Substitutions in a 76-residue minibinder against a GAF domain-containing protein

This site on the GAF domain-containing protein from Chengkuizengella poses a mixed chemical problem: leucines and an isoleucine offer a greasy surface, but acidic, basic and amide side chains surround them. A binder has to cover the first without leaving the second poorly matched. All structures and rankings here are computed, and no binding has been measured.

Target sequence, possibly one domain of the full protein: MGSLQPEIEKHLEGIRLLSSSDFAGFAILDHQEYIIRWKYVSGNRNDRYKRIKLRPGKGIAGQVIKHGRPVIFDSQYDKKLIDLREYPILLAESLEAVAAVPVTLKNAVAGVLMIGSRILRDFDKQTIELLESIAEQLGSMIQNYNSNDREIFQSLRKPNSNKTNRKLGG

Starting minibinder sequence: SNPQAEILLKRIAKFGPPFKEVFKIALQVMNKEQLEYVLEELKKMLEKAKASGSSEEFIEFLKEMIEFVEELLKEM

Modelled complex:
């Protein structure tokens, strides 16, 4: 098994391609700093996503993490209620529509998987189901990972860690 | 025709084995009619790949995808 990062990136590119989206991103909550960062992206036009820092409740990713529910901005959303300046990823990547869902690690929301389009569109039910299924797979991959690439998720560790850096058997 | 199934088939043909796990997840959210269409098209794709001398990796990938769709349909 190789490192976790290439597999996460393949899943992001895969969902982007299968949903016909321009952008996909995986944001992660750092529990020690209480900051959400976009850690992995696909289809980005620039590197501005790297400088976005959000707290729970702020931005797309912050709303998903705080409430544990999807956030969808598509053609059915009331445009009078959107201030794009409050959503830095939309500005950074020029997104006109997004769908974002929580990524959970067993008992907690740990991150956000998002797809986005630079043209206004709707995301049908099957696309949202696919997005949620990929998010579930990402959570499972991270939870079952047993290599030394754990530093990406060290801020997610429980108060009483397992005290080893290898997977314990079944 | 079914646009989600057609998109999946085009991505399978173009991007192949590295995205296998994502393709399996996409198949799992499809309905019976979509899976039946995908199955027929994958079988055609496999025969074309054999005839054109595609890599053994791609041929085995297509066989795996076909088997997976057949398993999904069996449970429906």
């Amino acid at each position: 098994m190789g490192s976790l990062q290439p597999e996460i990136e393949k899943h992001l590119e895969g969902i982007r391609l299968l949903s016909s989206s321009d952008f996909a991103g995986f944001a992660i909550l750092d529990h020690q700093e209480y900051i959400i960062r976009w850690k992995y992206v696909s289809g980005n036009r620039n590197d501005r996503y790297k400088r976005i820092k959000l707290r729970p409740g702020k931005g797309i990713a912050g709303q998903v993490i705080k409430h544990g529910r999807p956030v969808i901005f598509d053609s059915q959303y009331d445009k009078k209620l959107i201030d794009l300046r409050e959503y830095p990823i939309l500005l950074a990547e020029s997104l006109e529509a997004v769908a974002a869902v929580p990524v959970t690690l067993k008992n907690a929301v740990a991150g956000v998987l998002m797809i986005g389009s630079r043209i206004l569109r709707d995301f049908d039910k099957q696309t949202i189901e696919l997005l949620e299924s990929i998010a579930e797979q990402l959570g499972s991959m991270i939870q079952n990972y047993n290599s030394n690439d754990r530093e990406i998720f060290q801020s997610l560790r429980k108060p009483n860690s397992n005290k080893t850096n290898r997977k314990l058997g079944g | 025709s079914n646009p989600q199934a057609e998109i999946l088939l085009k991505r399978i043909a173009k991007f192949g084995p590295p995205f296998k796990e994502v393709f399996k997840i996409a198949l799992q959210v499809m309905n019976k009619e979509q899976l039946e269409y995908v199955l027929e098209e994958l079988k055609k794709m496999l025969e074309k790949a054999k005839a054109s001398g595609s890599s053994e990796e791609f041929i085995e990938f297509l066989k795996e995808m076909i088997e997976f769709v057949e398993e999904l349909l069996k449970e429906m």

The target surface is mostly helical, with L17, L18, L130 and I134 among its nonpolar residues and K10, E13, E129 and Q126 among its polar ones. The starting binder meets it with helix 1, helix 2, the loop between them and the start of helix 3. Each mutant below is compared with the incumbent, the best-ranked design so far.

1. The first mutant combines F15D, P18V and A26L. In the incumbent, binder F15 (helix 1) packs against target L17, P18 (loop) lightly contacts K10, and A26 (helix 2) sits against L130. The mutant ranks far lower in the calculation, so the incumbent stays. None of the three new side chains is placed reliably. Putting a charged aspartate where a phenylalanine met a leucine probably hurts, but the three effects cannot be separated.

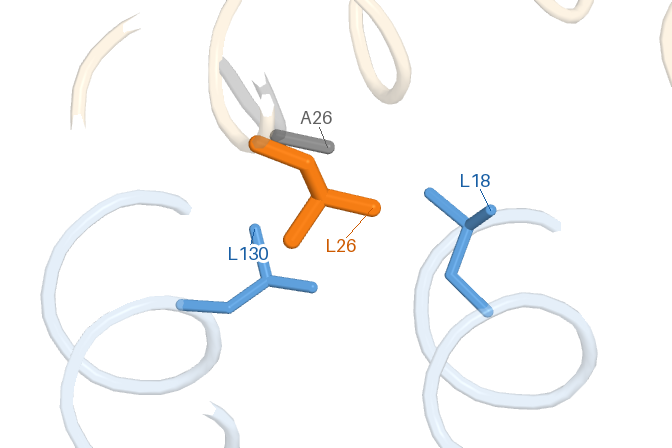
Close-up of A26L laid onto the earlier design's pose, with the old side chain gray, the new one orange and target residues L18 and L130 blue. The close-ups each come from a single predicted structure, whose polar contacts are dashed; the discussion ignores those that don't recur across predictions.

2. F19E changes the binder's loop phenylalanine, which lies against K10, E13 and G14 of the target. The calculation strongly disfavors the substitution, and the incumbent is kept. The model gives no dependable position for E19. A likely reason is that glutamate replaces a large aromatic surface with a negative charge, close to the target's own E13.

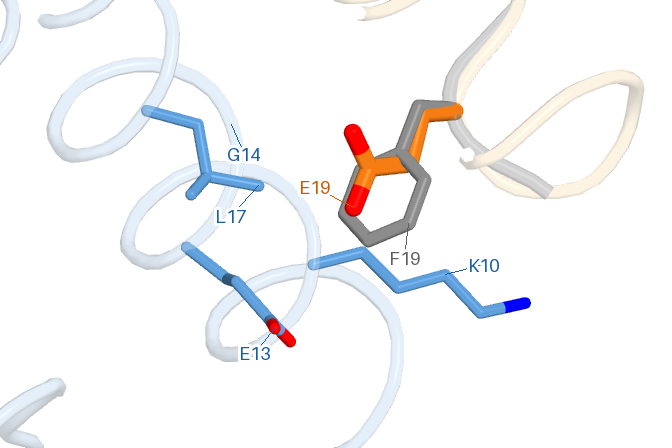
Close-up of F19E laid onto the earlier design's pose, near target residues K10, E13, G14 and L17.

3. F19M tests the same loop position, and the same contacts with K10, E13 and G14, with a nonpolar but non-aromatic side chain. It too underperforms in silico by a wide margin, leaving the incumbent in place. M19 has no trustworthy placement. Since methionine is also hydrophobic, greasiness alone does not seem to be enough here; the aromatic ring itself may matter.

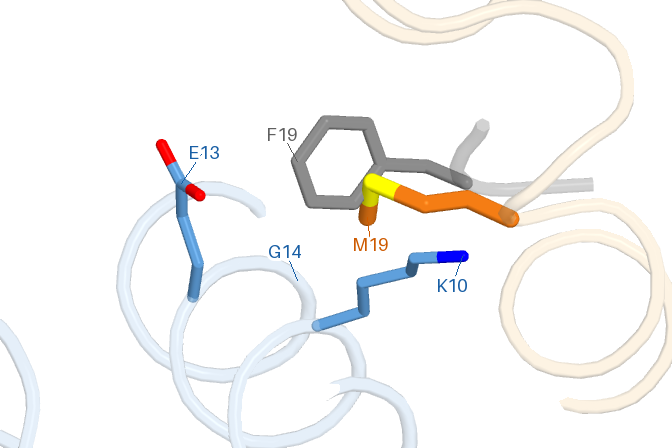
Close-up of F19M near target residues K10, E13 and G14.

4. V29Y alters a helix 2 residue whose side chain packs against E129 and L130, while its backbone hydrogen-bonds to Q126. The mutant is predicted to bind much worse, and the incumbent is unchanged. Y29 cannot be positioned with confidence. Tyrosine is far bulkier than valine, and the space beside E129 and L130 may not accommodate it.

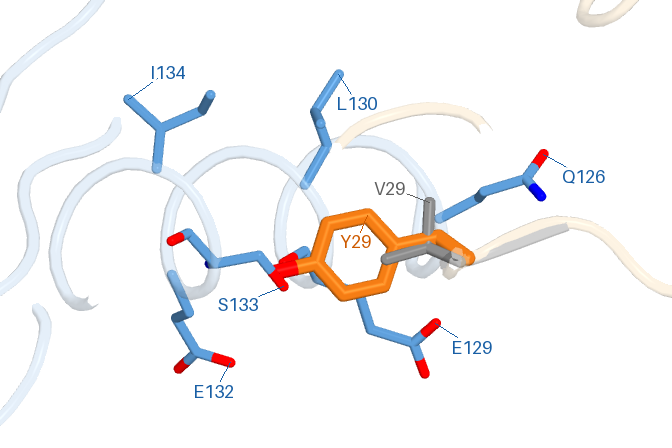
Close-up of V29Y laid onto the earlier design's pose, near target residues Q126, E129, L130, E132, S133 and I134.

5. I7S replaces a helix 1 isoleucine that packs against L18. This substitution is expected to reduce affinity, a plain loss rather than an extreme one, and is not carried forward. The predicted pose for S7 is unreliable. Serine is small and polar, so it probably offers L18 a poor nonpolar partner.

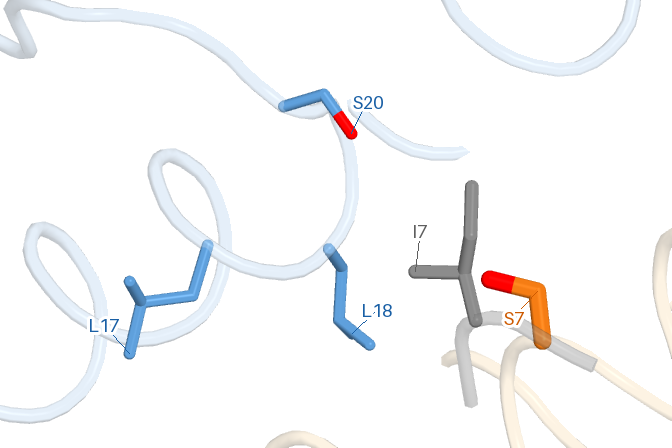
Close-up of I7S near target residues L17, L18 and S20.

6. E21S changes a residue at the start of helix 2 that makes no lasting contact with the target. The mutant ranks higher, by a clear margin, and becomes the new incumbent. S21 now makes slight contact with H11. The gain may come from removing a negative charge that had found no partner, though so light a contact explains little by itself.

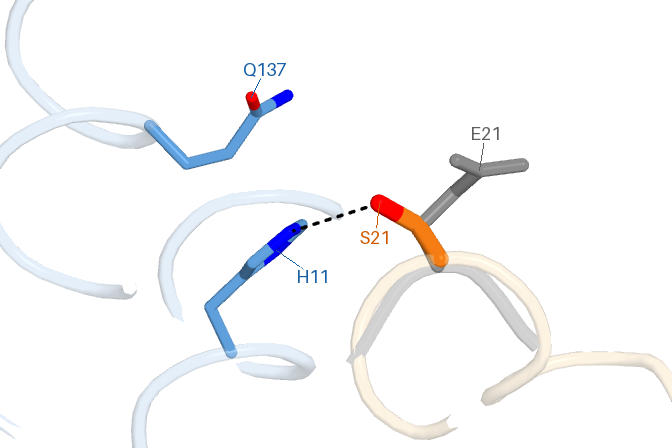
Close-up of E21S near target residues H11 and Q137.

7. R11Q, S21E and M30F are made together. Binder R11 (helix 1) packs on L17 and L18, S21 grazes H11, and M30 (loop) lightly meets Q126. The combination is predicted to bind worse, and the incumbent remains. Q11 still reaches both leucines, E21 loses its steady contact, and F30 packs against Q126, while binder Q4 no longer does. Polar glutamine may suit the leucines poorly, but the result belongs to all three substitutions jointly.

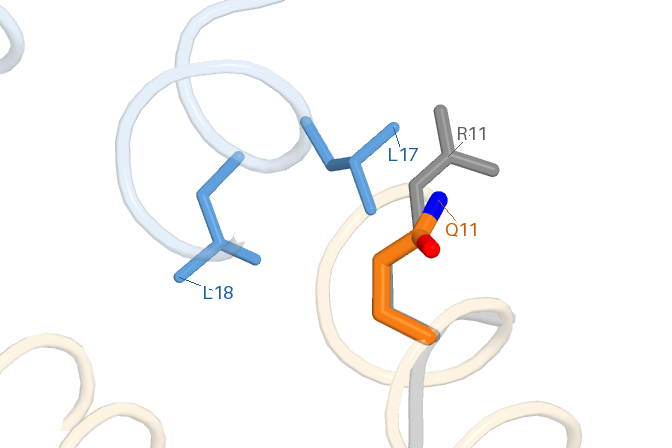
Close-up of R11Q near target residues L17 and L18.

8. I7V trims the helix 1 isoleucine, again at its contact with L18, by a single carbon. The calculation places this mutant far below the incumbent, which therefore stands. V7 still packs against L18, so the listed contacts do not explain the size of the drop. Lost bulk may contribute, yet the smaller serine at this position fell less steeply, so size cannot be the whole story.

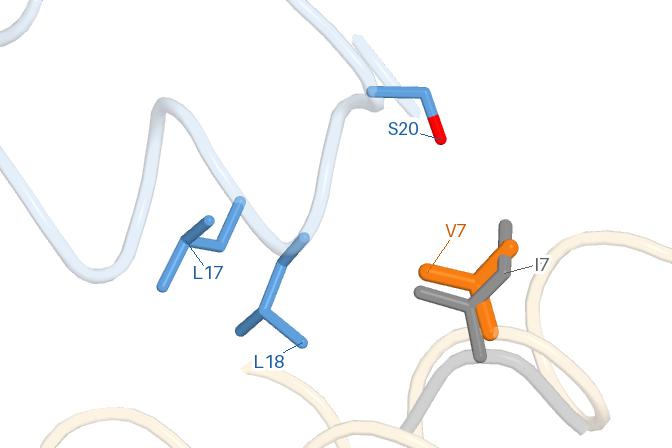
Close-up of I7V near target residues L17, L18 and S20.

9. F19V, A26I and Q34N come as a set. F19 covers K10, E13 and G14; A26 lightly contacts L18 and L130; Q34, in helix 3, hydrogen-bonds to Q126. The set ranks far lower and is set aside. No reliable placement emerges for any of the new residues. Valine lacks the aromatic ring of phenylalanine, a plausible contributor, although the set does not reveal how much each substitution costs.

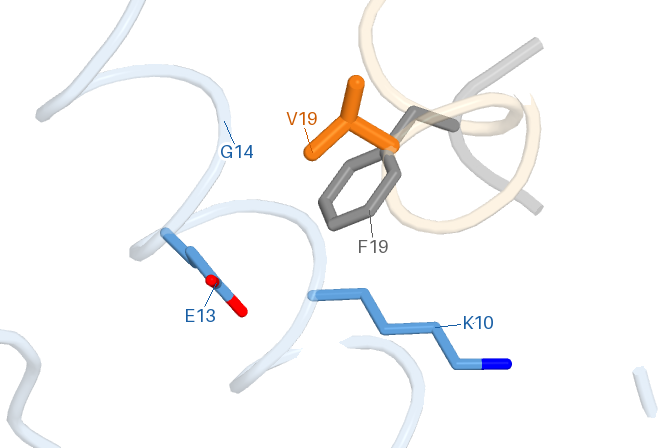
Close-up of F19V near target residues K10, E13 and G14.

10. P18A substitutes a loop proline that only skims K10. The mutant underperforms in silico, plainly but not drastically, and the incumbent holds. A18 keeps the same light contact. Elsewhere, V22 gains packing on I134 and R11 loses its packing on L17. These small, opposing shifts do not clearly account for the lower rank.

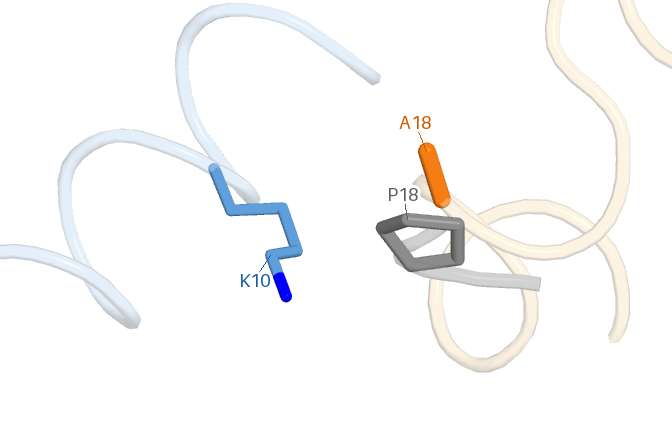
Close-up of P18A near target residue K10.

11. Q4D, F15K and S21E are combined. Q4 (helix 1) hydrogen-bonds to D124 and T127 and packs on Q126; F15 packs on L17; S21 lightly touches H11. The calculation disfavors this mutant heavily, and nothing is carried forward. D4 now sits close to D124, K15 still packs on L17, and E21 brushes H11 and Q137. Contacts from I7 to L18 and from F19 to K10 disappear, while V22 gains L18. Repulsion between the two aspartates is a likely contributor, but the three changes are not isolated.

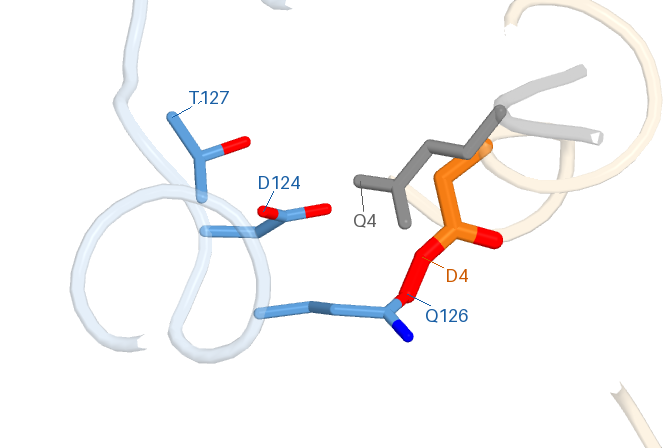
Close-up of Q4D near target residues D124, Q126 and T127.

12. R11M swaps the helix 1 arginine, which packs on L17 and L18, for an uncharged, nonpolar side chain. The mutant outperforms the incumbent in silico by a large margin and replaces it. M11 packs on the same two leucines; A26 gains packing on L18, while F19 loses G14. Methionine probably matches the leucines better because it brings no charge to a nonpolar surface.

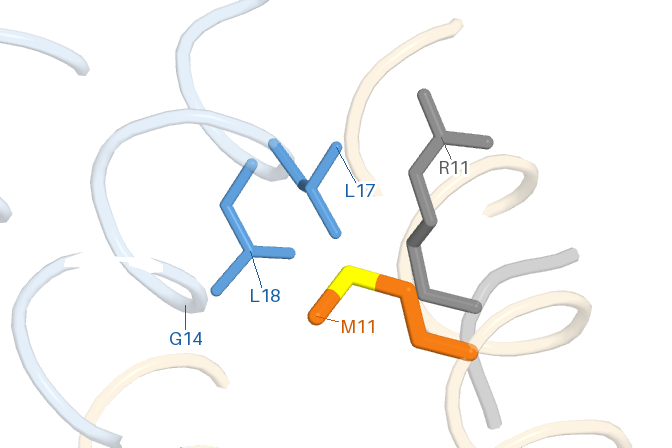
Close-up of R11M near target residues G14, L17 and L18.

13. Q34L removes the helix 3 amide that hydrogen-bonds to Q126. It is expected to reduce affinity severely, so the incumbent is retained. L34 merely grazes Q126, the backbone hydrogen bond from V29 to Q126 is lost, and A26 no longer packs on L18. Leucine's side chain cannot hydrogen-bond, which likely leaves the polar Q126 without a suitable partner.

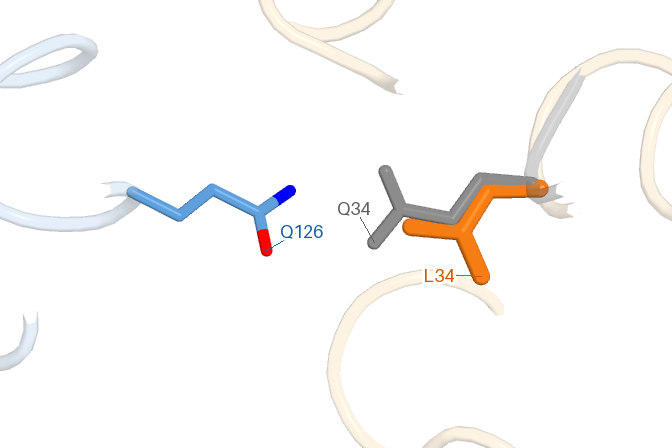
Close-up of Q34L near target residue Q126.

14. N31R introduces a positive charge in the loop before helix 3, where N31 has slight contact with Q126. The calculation finds essentially no change, and the substitution is not adopted. R31 forms a salt bridge with E129. The opposite charges pair as expected, but the added contact brings no predicted benefit; the contacts do not show what offsets it.

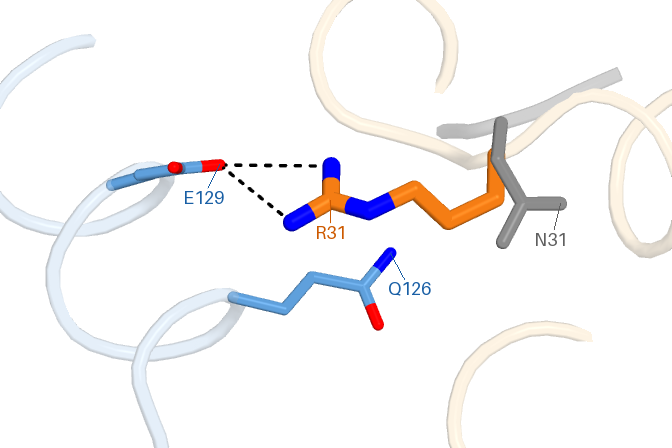
Close-up of N31R near target residues Q126 and E129.

15. Q4M, F15K and A49S are introduced together. Q4 packs on Q126, F15 on L17, and A49 (helix 3) has no steady target contact. The mutant is favored by the calculation, a clear improvement, and becomes the incumbent. M4 packs on both Q126 and L130, K15 forms a salt bridge with E13, and S49 remains without steady contact; A26 loses L18. Nonpolar contact at L130 and charge pairing at E13 may both help, but neither can be credited alone.

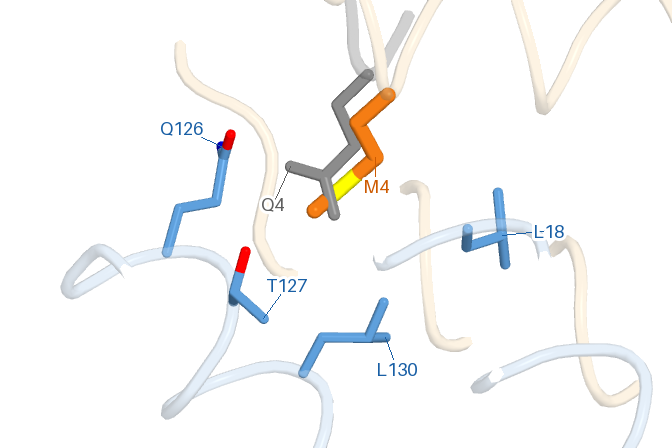
Close-up of Q4M near target residues L18, Q126, T127 and L130.

This last mutant is the best design overall. It carries Q4M, R11M, F15K, E21S and A49S, ranks far above the starting design, and has a confidently predicted interface. In it, S21 hydrogen-bonds to H11.

Best design sequence: SNPMAEILLKMIAKKGPPFKSVFKIALQVMNKEQLEYVLEELKKMLEKSKASGSSEEFIEFLKEMIEFVEELLKEM

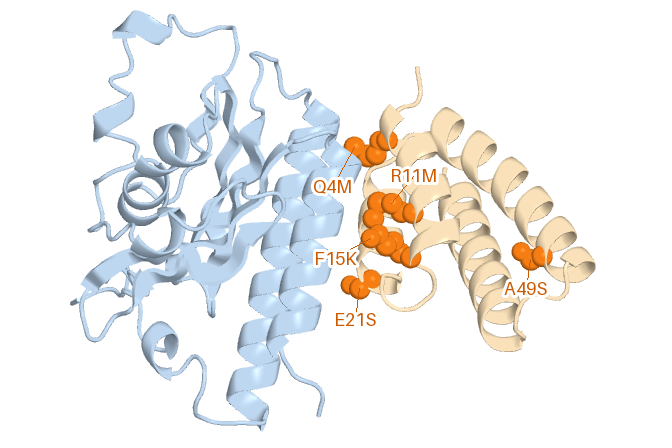
The whole final complex, with the target pale blue, the binder pale orange and the side chains that differ from the start shown as orange spheres.

What this target wants from a binder

The predictions favor a nonpolar helix 1 face against L17 and L18. Isoleucine is preferred at position 7, where serine and valine both rank lower. Methionine at position 11 has the clearest support, having improved on arginine as a single change; glutamine there appeared only in a losing combination. L8 also packs on L18 but is untested.

In the loop, F19 should stay aromatic: glutamate and methionine each fail alone, and valine fails within a set. P18 is modestly preferred to alanine. On helix 2, V29 should not become tyrosine, and serine is favored over glutamate at position 21. V22 and I25 contribute nonpolar contacts, though neither was varied. Larger residues at A26 appeared only in losing sets, so their own effect is unknown.

Q126 calls for a hydrogen-bonding partner, and Q34 fills that role; leucine there ranks far lower. Near D124, a negative charge at position 4 looks unwise, while methionine is promising but unisolated. Lysine at position 15 can pair with E13, yet it appears in both a losing and a winning combination. A new salt bridge is no guarantee of a gain, as N31R shows with E129.